# Swapping side chains on a nanobody against an FAD-binding domain

The target is the FAD-binding FR-type domain of the anthranilate 1,2-dioxygenase electron transfer component from Acinetobacter baylyi.

Target sequence: ETLKIATVVTGVELVSETTAILHLDASQHVKQLDFLPGQYARLQIPDTDDWRSYSFANRPNASNQLQFLIRLLPNGVMSNYLRERCQVGQTLIMEAPLGSFYLR

Starting nanobody, numbered sequentially along the chain: EVQLVESGGGLVEAGGSLRLSCVASGLTVSDLSMAWFRQVPGQEREFVSHISALIDYTYYADSVKGRFTISRDNAKNAMYLQMNELKPDDTAVYYCAAVVFILGSVDDPSSYDFWGQGTQVTVSS

Folding the sequences together gives this model.
């Protein structure tokens, strides 16, 4: 079942000009978020109606800590947010898990 | 208090291998964004390799890609740098660096809050 929950930014690692890792704390949702390999989340870019989809880079865990590998695009809305305005402690709204395709 | 202690440096002939260790206390290494930097006297610190918090995503400077491997051992609360096919240009003091909440570029020394004392690596021709 797809849930819509608030997450909190705990870090952004700008690995290269084309790759970032976004760390989110979803522990406001007290039940463990379960997802399968190949499933993804939709994240709302703050102060916009724009959403972007990203595959989970981590496995489900009891503390609901989440990581996403994000391709940074020139002038992309999420990319510019991550590079320029994202702060630890900010809320990102997430819809997850999504995707019917998975690896066995 | 947080401490990072490097070891494993030394003198080695070109083509040889060394394994550097960075043992942490005061923090759990799996929760840290960690990196290796190196410095030759009179030059700025140069990025070598990065390992991400939690998911162990790795990134390498072009000059070491394919020869060096960064890794983590949670049981020993340590990070390692396996250095193979060493060249005289790899001679430097190697530093372990870490941060709890990274917000910035992984190859920028200013992104890291904690630093070790350094360990000397000397590669002879």
């Amino acid at each position: 079942e797809t849930l819509k929950i608030a997450t909190v930014v705990t870090g952004v690692e700008l690995v290269s000009e084309t790759t970032a890792i976004l760390h989110l704390d979803a522990s406001q949702h007290v039940k463990q978020l379960d997802f399968l390999p190949g499933q993804y989340a939709r994240l709302q870019i703050p102060d916009t109606d724009d959403w972007r989809s990203y595959s989970f880079a981590n496995r489900p865990n009891a503390s609901n800590q989440l990581q996403f590998l994000i391709r940074l695009l020139p002038n992309g809305v999420m990319s510019n947010y991550l590079r320029e305005r994202c702060q630890v402690g900010q809320t990102l709204i997430m819809e997850a898990p999504l995707g019917s395709f998975y690896l066995r | 208090e947080v401490q990072l202690v490097e070891s494993g440096g030394g003198l080695v002939e070109a083509g040889g291998s060394l394994r550097l260790s960075c043992v942490a206390s005061g923090l759990t290494v799996s929760d840290l964004s960690m990196a290796w930097f190196r410095q030759v006297p009179g030059q700025e610190r140069e990025f070598v390799s990065h390992i991400s918090a939690l998911i162990d995503y790795t990134y390498y400077a072009d000059s070491v890609k394919g020869r060096f491997t960064i890794s983590r051992d949670n049981a020993k609360n340590a990070m390692y740098l396996q250095m193979n096919e060493l060249k005289p240009d790899d001679t430097a003091v190697y530093y372990c660096a870490a941060v709890v909440f990274i917000l910035g570029s992984v190859d920028d020394p200013s992104s890291y809050d904690f630093w070790g004392q350094g360990t000397q690596v000397t590669v002879s021709s």

All structures and binding changes here are computed rather than measured.

## Y59E+G104F

The binder's Y59, in CDR2, rests against target V15 and S16, while G104, in CDR3, forms backbone hydrogen bonds with target V12 and L14. Judged against the starting design, our first reference, Y59E+G104F confers greatly diminished predicted binding.

The variant cannot be placed reliably on the target, so no contacts explain the loss. Removing an aromatic ring or crowding the paired backbones could each contribute.

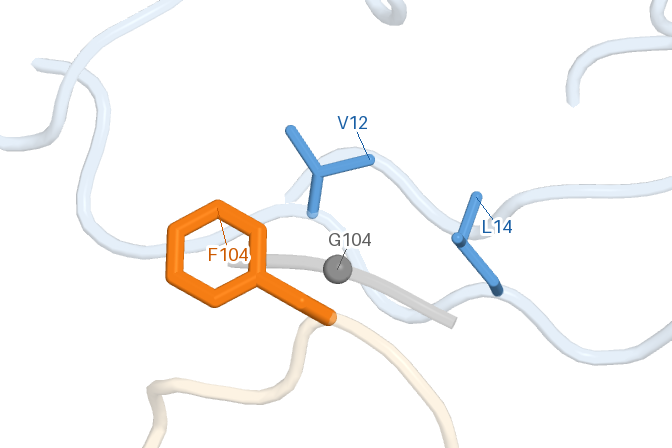
G104F beside target V12 and L14, with the old side chain gray, the new one orange and target residues blue. Dashes in these pictures mark polar contacts in a single prediction; only those that persist from model to model count as bonds in the text.

## L103Q+S105R

In CDR3, L103 lies against target V12 and C86, and S105 just grazes target L14. What L103Q+S105R produces is tighter predicted binding, and the variant becomes the reference.

Q103 meets target Q87 and V88 and hydrogen-bonds to the V88 backbone, while R105 lies along target L14. Glutamine can satisfy an exposed backbone group, and arginine's long stem can cover a leucine, so either swap may help.

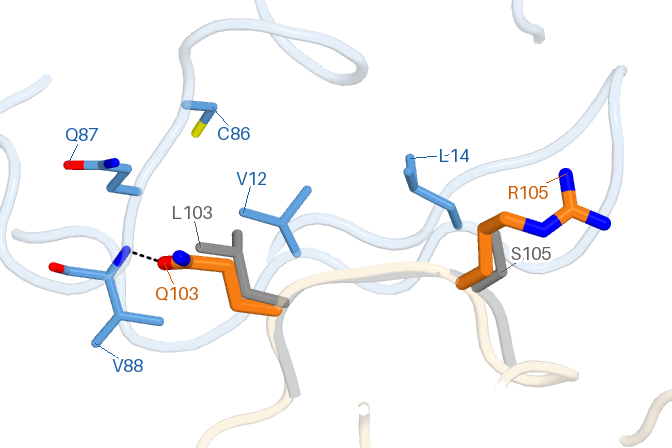
L103Q+S105R with target V12, L14, C86, Q87 and V88.

## Y57R+R105F

The binder's Y57, in CDR2, covers target V15, I21 and L69, and R105 touches target L14. With Y57R+R105F, modelled binding worsens sharply.

R57 keeps I21 and L69 but loses V15, while F105 still touches L14. A charged group is probably a poor replacement for a ring on this hydrophobic patch, though both swaps could matter.

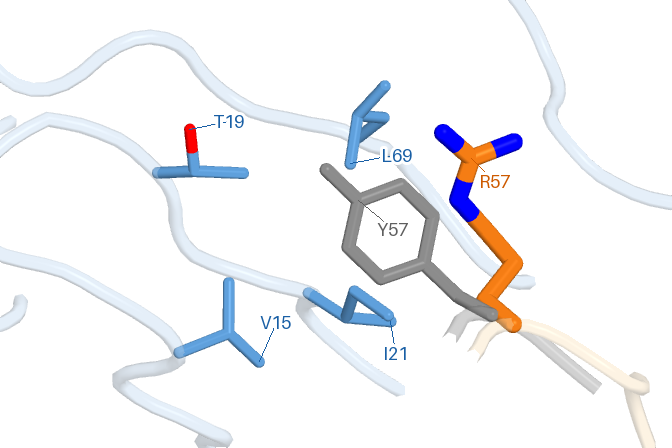
Y57R with target V15, T19, I21 and L69.

## I102L+G104L

In CDR3, I102 pairs its backbone with target V12 and leans on E13, close to where the binder's G104 bonds to target V12 and L14. Predicted binding by the I102L+G104L variant trails far behind the reference.

L102 scarcely reaches the target, and L104 keeps only the L14 bond. A side chain at 104 may pry the loop off the target strand.

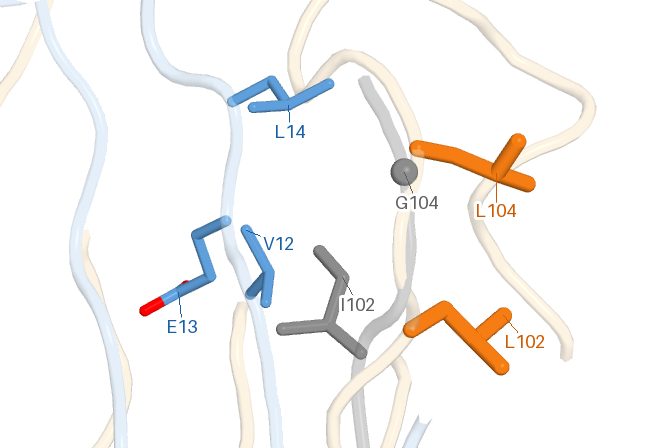
I102L+G104L with target V12, E13 and L14.

## A53R+I102L

In the reference, A53 of CDR2 only brushes target E13 and H23, while I102 contacts target V12 and E13. After A53R+I102L, the binder is predicted to hold on more tightly, and both swaps join the reference.

R53 hydrogen-bonds to the side chain and backbone of target T10, and the binder's S52 gains bonds to target E13 and H23. L102 keeps isoleucine's contacts. Arginine's reach is a plausible but unproven cause, and leucine's fit here points to G104L as the previous variant's problem.

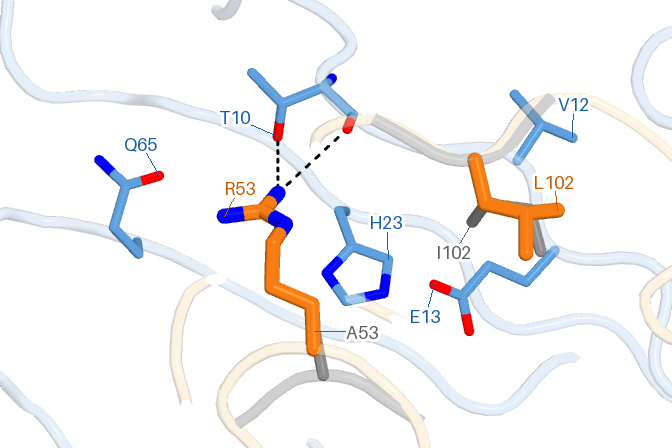
A53R+I102L with target T10, V12, E13, H23 and Q65.

## H50F+Q103H

The binder's H50, in CDR2, now only skims target E13, and Q103 engages target Q87 and V88. Judged against the reference, H50F+Q103H confers little change in computed binding, so neither swap is kept.

F50 presses on E13, while H103 touches target V12 and Q87 and bonds to the C86 backbone. One hydrogen bond to this target loop may substitute for another.

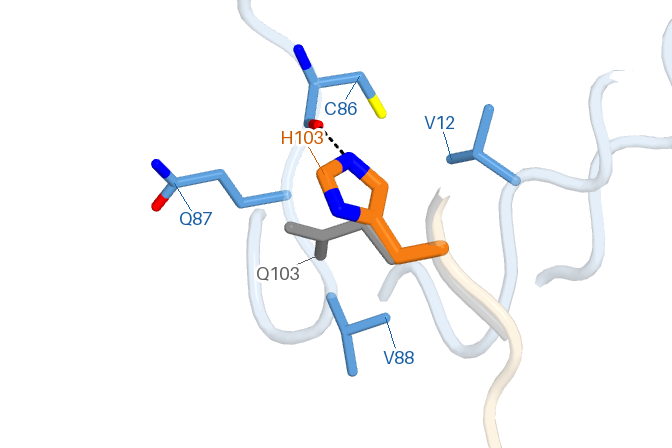
Q103H with target V12, C86, Q87 and V88.

## F101W+L102N

In CDR3, F101 sits against target T10 and V88, and L102 against target V12 and E13. What F101W+L102N produces is much weaker predicted binding.

Both positions keep their contacts, and N102 adds a hydrogen bond to E13, but the binder's S52 loses its bonds to target E13 and H23. The new bond may not repay the cost of stripping water from asparagine, or tryptophan may be too bulky.

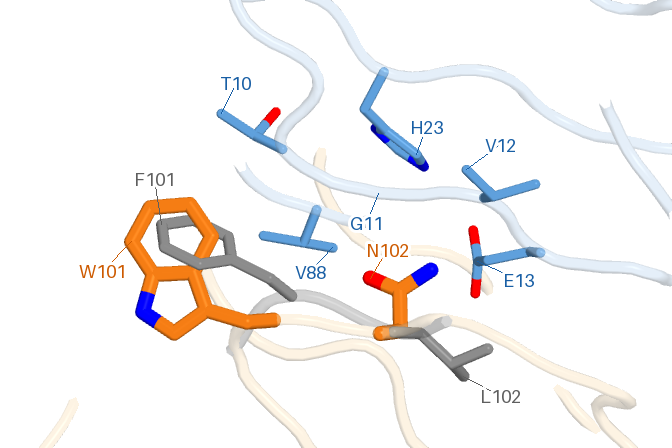
F101W+L102N with target T10, G11, V12, E13, H23 and V88.

## L54F+G104N

The binder's L54, in CDR2, touches target Q65, and G104 pairs with target V12 and L14. With L54F+G104N, predicted binding worsens.

F54 reaches target Q65 and Q67, and N104 keeps the backbone pairing, but the binder's S52 loses its hydrogen bonds. Asparagine may strain a loop shape that glycine adopts easily.

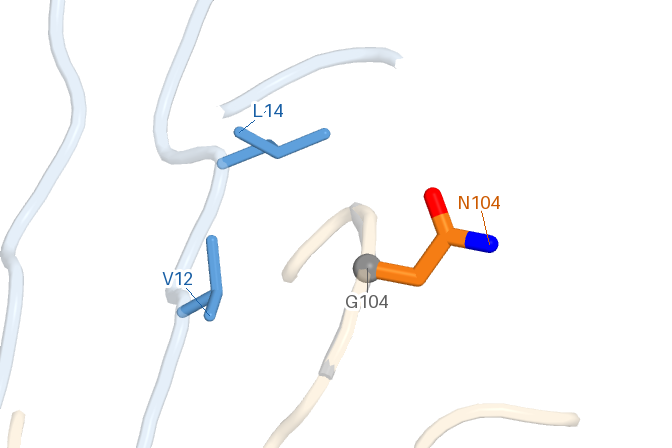
G104N with target V12 and L14.

## L102F+G104S

The binder's L102 and G104 run along the target strand from V12 to L14. Modelled binding by the L102F+G104S variant falls far short of the reference.

Local contacts survive, but CDR2 loses the S52 bonds and L54's contact with target Q65. Even serine may be too much at 104, although the larger ring at 102 could also shift the binder.

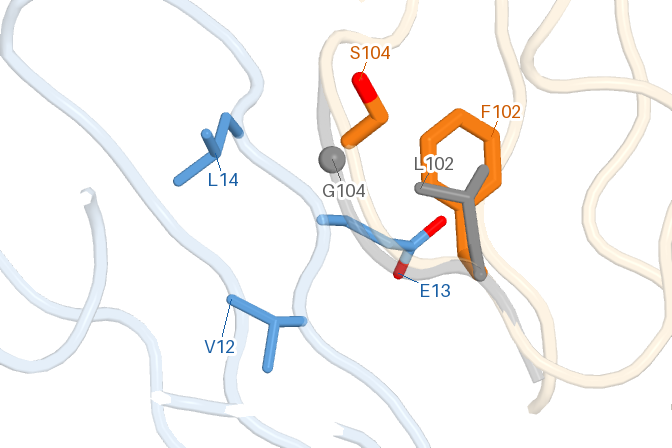
L102F+G104S with target V12, E13 and L14.

## S33K+Y57L

In CDR1, S33 hydrogen-bonds to target E13, while the binder's Y57 covers target V15, I21 and L69. After S33K+Y57L, the binder is expected to hold on far more loosely than the reference.

No trustworthy bound arrangement emerges. Lysine may be too long for serine's spot despite its attractive charge, and leucine may cover the patch less well.

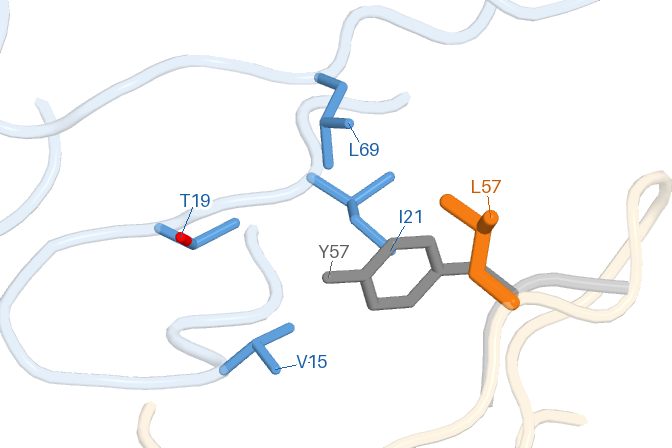
Y57L with target V15, T19, I21 and L69.

## R53I+G104Y

The binder's R53 bonds to target T10, and G104 to target V12 and L14. Compared with the reference, R53I+G104Y confers severely diminished predicted binding.

The complex is too uncertain to read. Isoleucine cannot make arginine's side-chain hydrogen bonds, and tyrosine may crowd the strand pairing.

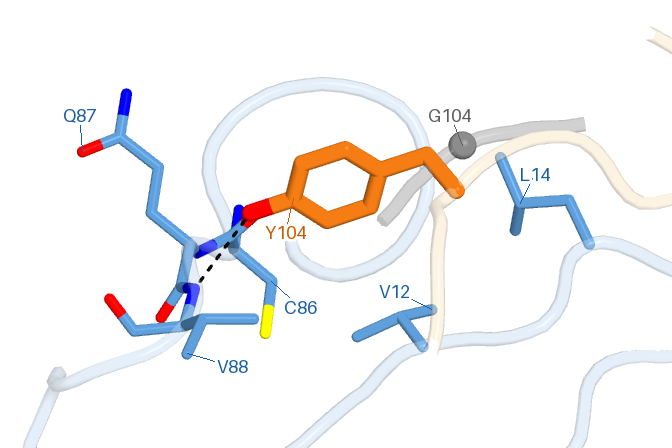
G104Y with target V12, L14, C86, Q87 and V88.

## F101P+Q103L

The binder's F101 touches target T10 and V88, and Q103 bonds to the target's V88 backbone. F101P+Q103L produces weaker computed binding.

P101 keeps only V88, and L103 touches target V12 and V88 without the hydrogen bond. That fits a preference for a polar residue at 103, though proline may also distort the loop.

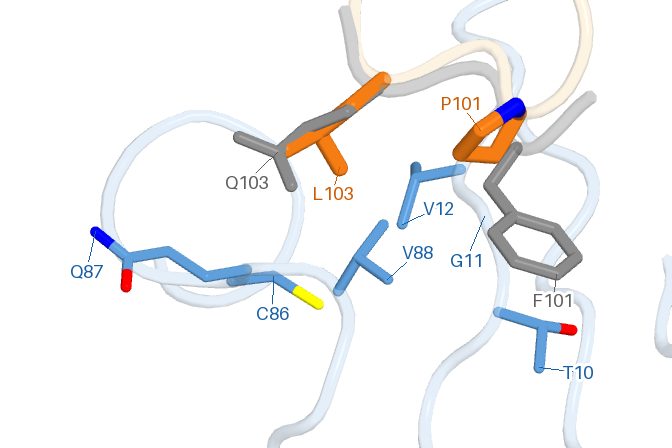
F101P+Q103L with target T10, G11, V12, C86, Q87 and V88.

## R53Y+V106M

The binder's R53 holds target T10, while V106, in CDR3, touches target E13 and V15 and pairs with the L14 backbone. With R53Y+V106M, predicted binding deteriorates badly.

Without a dependable model of the complex, the cause is unclear. Tyrosine may miss the T10 bonds, or methionine may overfill valine's space.

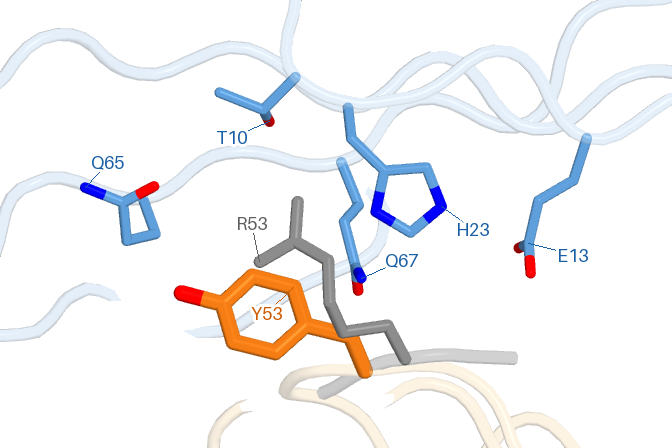
R53Y with target T10, E13, H23, Q65 and Q67.

## Y57K+G104Y

The binder's Y57 spans target V15, I21 and L69, and G104 pairs with target V12 and L14. Predicted binding by the Y57K+G104Y variant lags far behind the reference.

K57 retains only I21, while Y104 keeps the backbone bonds. Uncovering the hydrophobic patch probably hurts, perhaps alongside strain at 104.

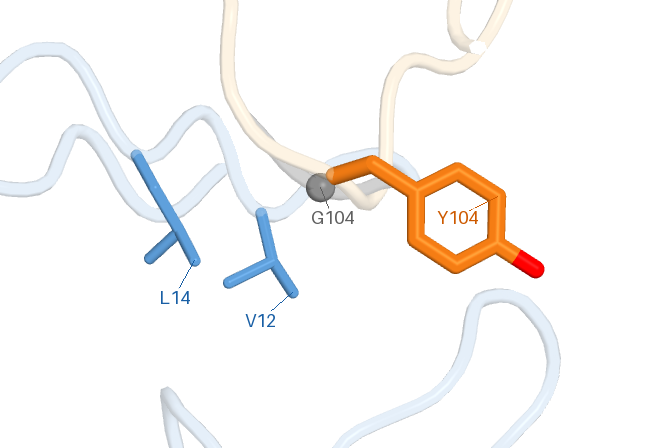
G104Y with target V12 and L14.

## L102K+G104V

The binder's L102 leans on target E13 and, like G104, bonds to the strand's backbone. After L102K+G104V, the modelled binder grips far more loosely than the reference.

The backbone bonds persist, but K102 loses contact with E13 despite their opposite charges. Branched valine may also suit glycine's backbone shape poorly.

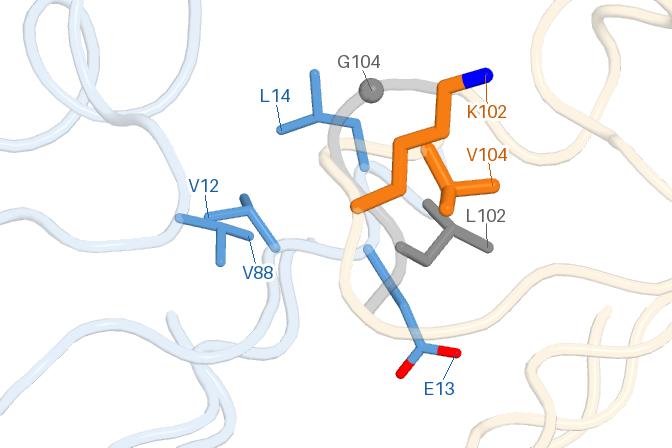
L102K+G104V with target V12, E13, L14 and V88.

## S33V+G104K

The binder's S33 bonds to target E13, and G104 to target V12 and L14. Against the reference, S33V+G104K confers much poorer predicted binding.

V33 touches E13 but has no hydroxyl to offer it, and K104 loses the V12 bond. Either missing hydrogen bond could contribute.

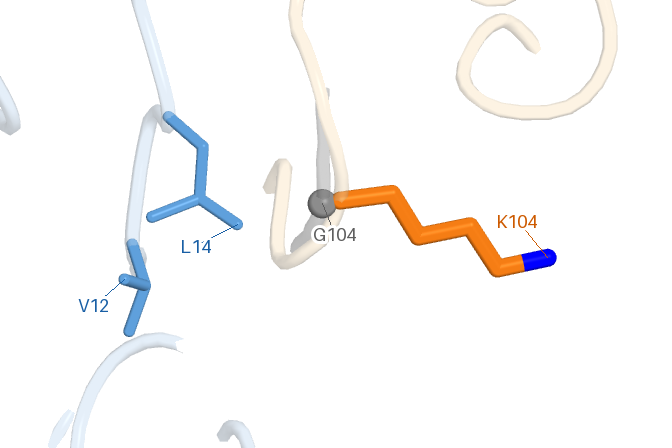
G104K with target V12 and L14.

## L54N+F101A

The binder's L54 rests on target Q65, and F101 on target T10 and V88. What L54N+F101A produces is essentially unaltered predicted binding, so the reference stays.

N54 hydrogen-bonds to target Q67, A101 keeps only V88, and the binder's R53 gains a bond to target H23 as S52 loses its bonds. Either these positions are tolerant, or gains offset losses.

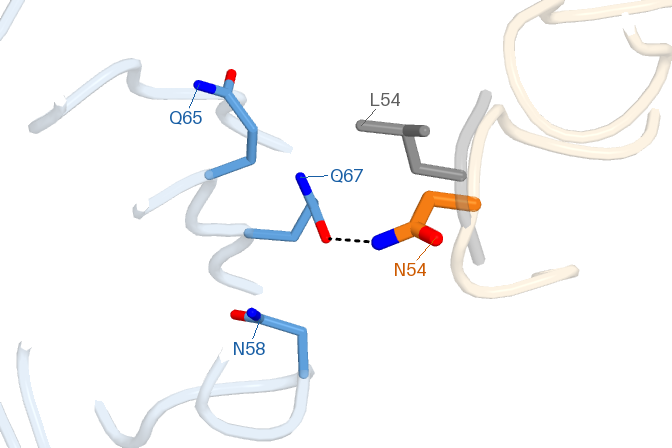
L54N with target N58, Q65 and Q67.

## What this target wants from a binder

The best design carries A53R+I102L+L103Q+S105R. It has a confidently modelled interface and is predicted to bind far better than the start.

Final sequence: EVQLVESGGGLVEAGGSLRLSCVASGLTVSDLSMAWFRQVPGQEREFVSHISRLIDYTYYADSVKGRFTISRDNAKNAMYLQMNELKPDDTAVYYCAAVVFLQGRVDDPSSYDFWGQGTQVTVSS

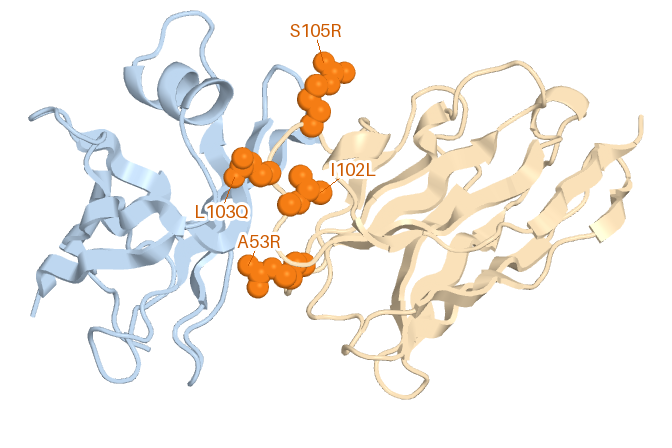
The final complex, with the target pale blue, the binder pale orange and the changed side chains as orange spheres.

The predictions favor a CDR3 that pairs its backbone with target V12 and L14 through binder positions 102, 104 and 106. Glycine looks important at 104: every variant replacing it fares worse, although each also carries another swap. Around it, the favored residues are aliphatic L102 and V106, a hydrogen-bonding side chain at 103 for the target's C86–V88 loop, and R105 along target L14.

Elsewhere on the binder, the predictions favor aromatic Y57 and Y59 around the target's V15 patch, small, polar S33 beside target E13, and a long hydrogen-bond donor at 53 reaching target T10. Binder positions 50, 54 and 101 appear more forgiving, and the S52 bonds seem replaceable. The swaps to avoid are those that add a side chain at 104, remove the ring at 57, enlarge 33, or put a polar, charged or aromatic residue at 102.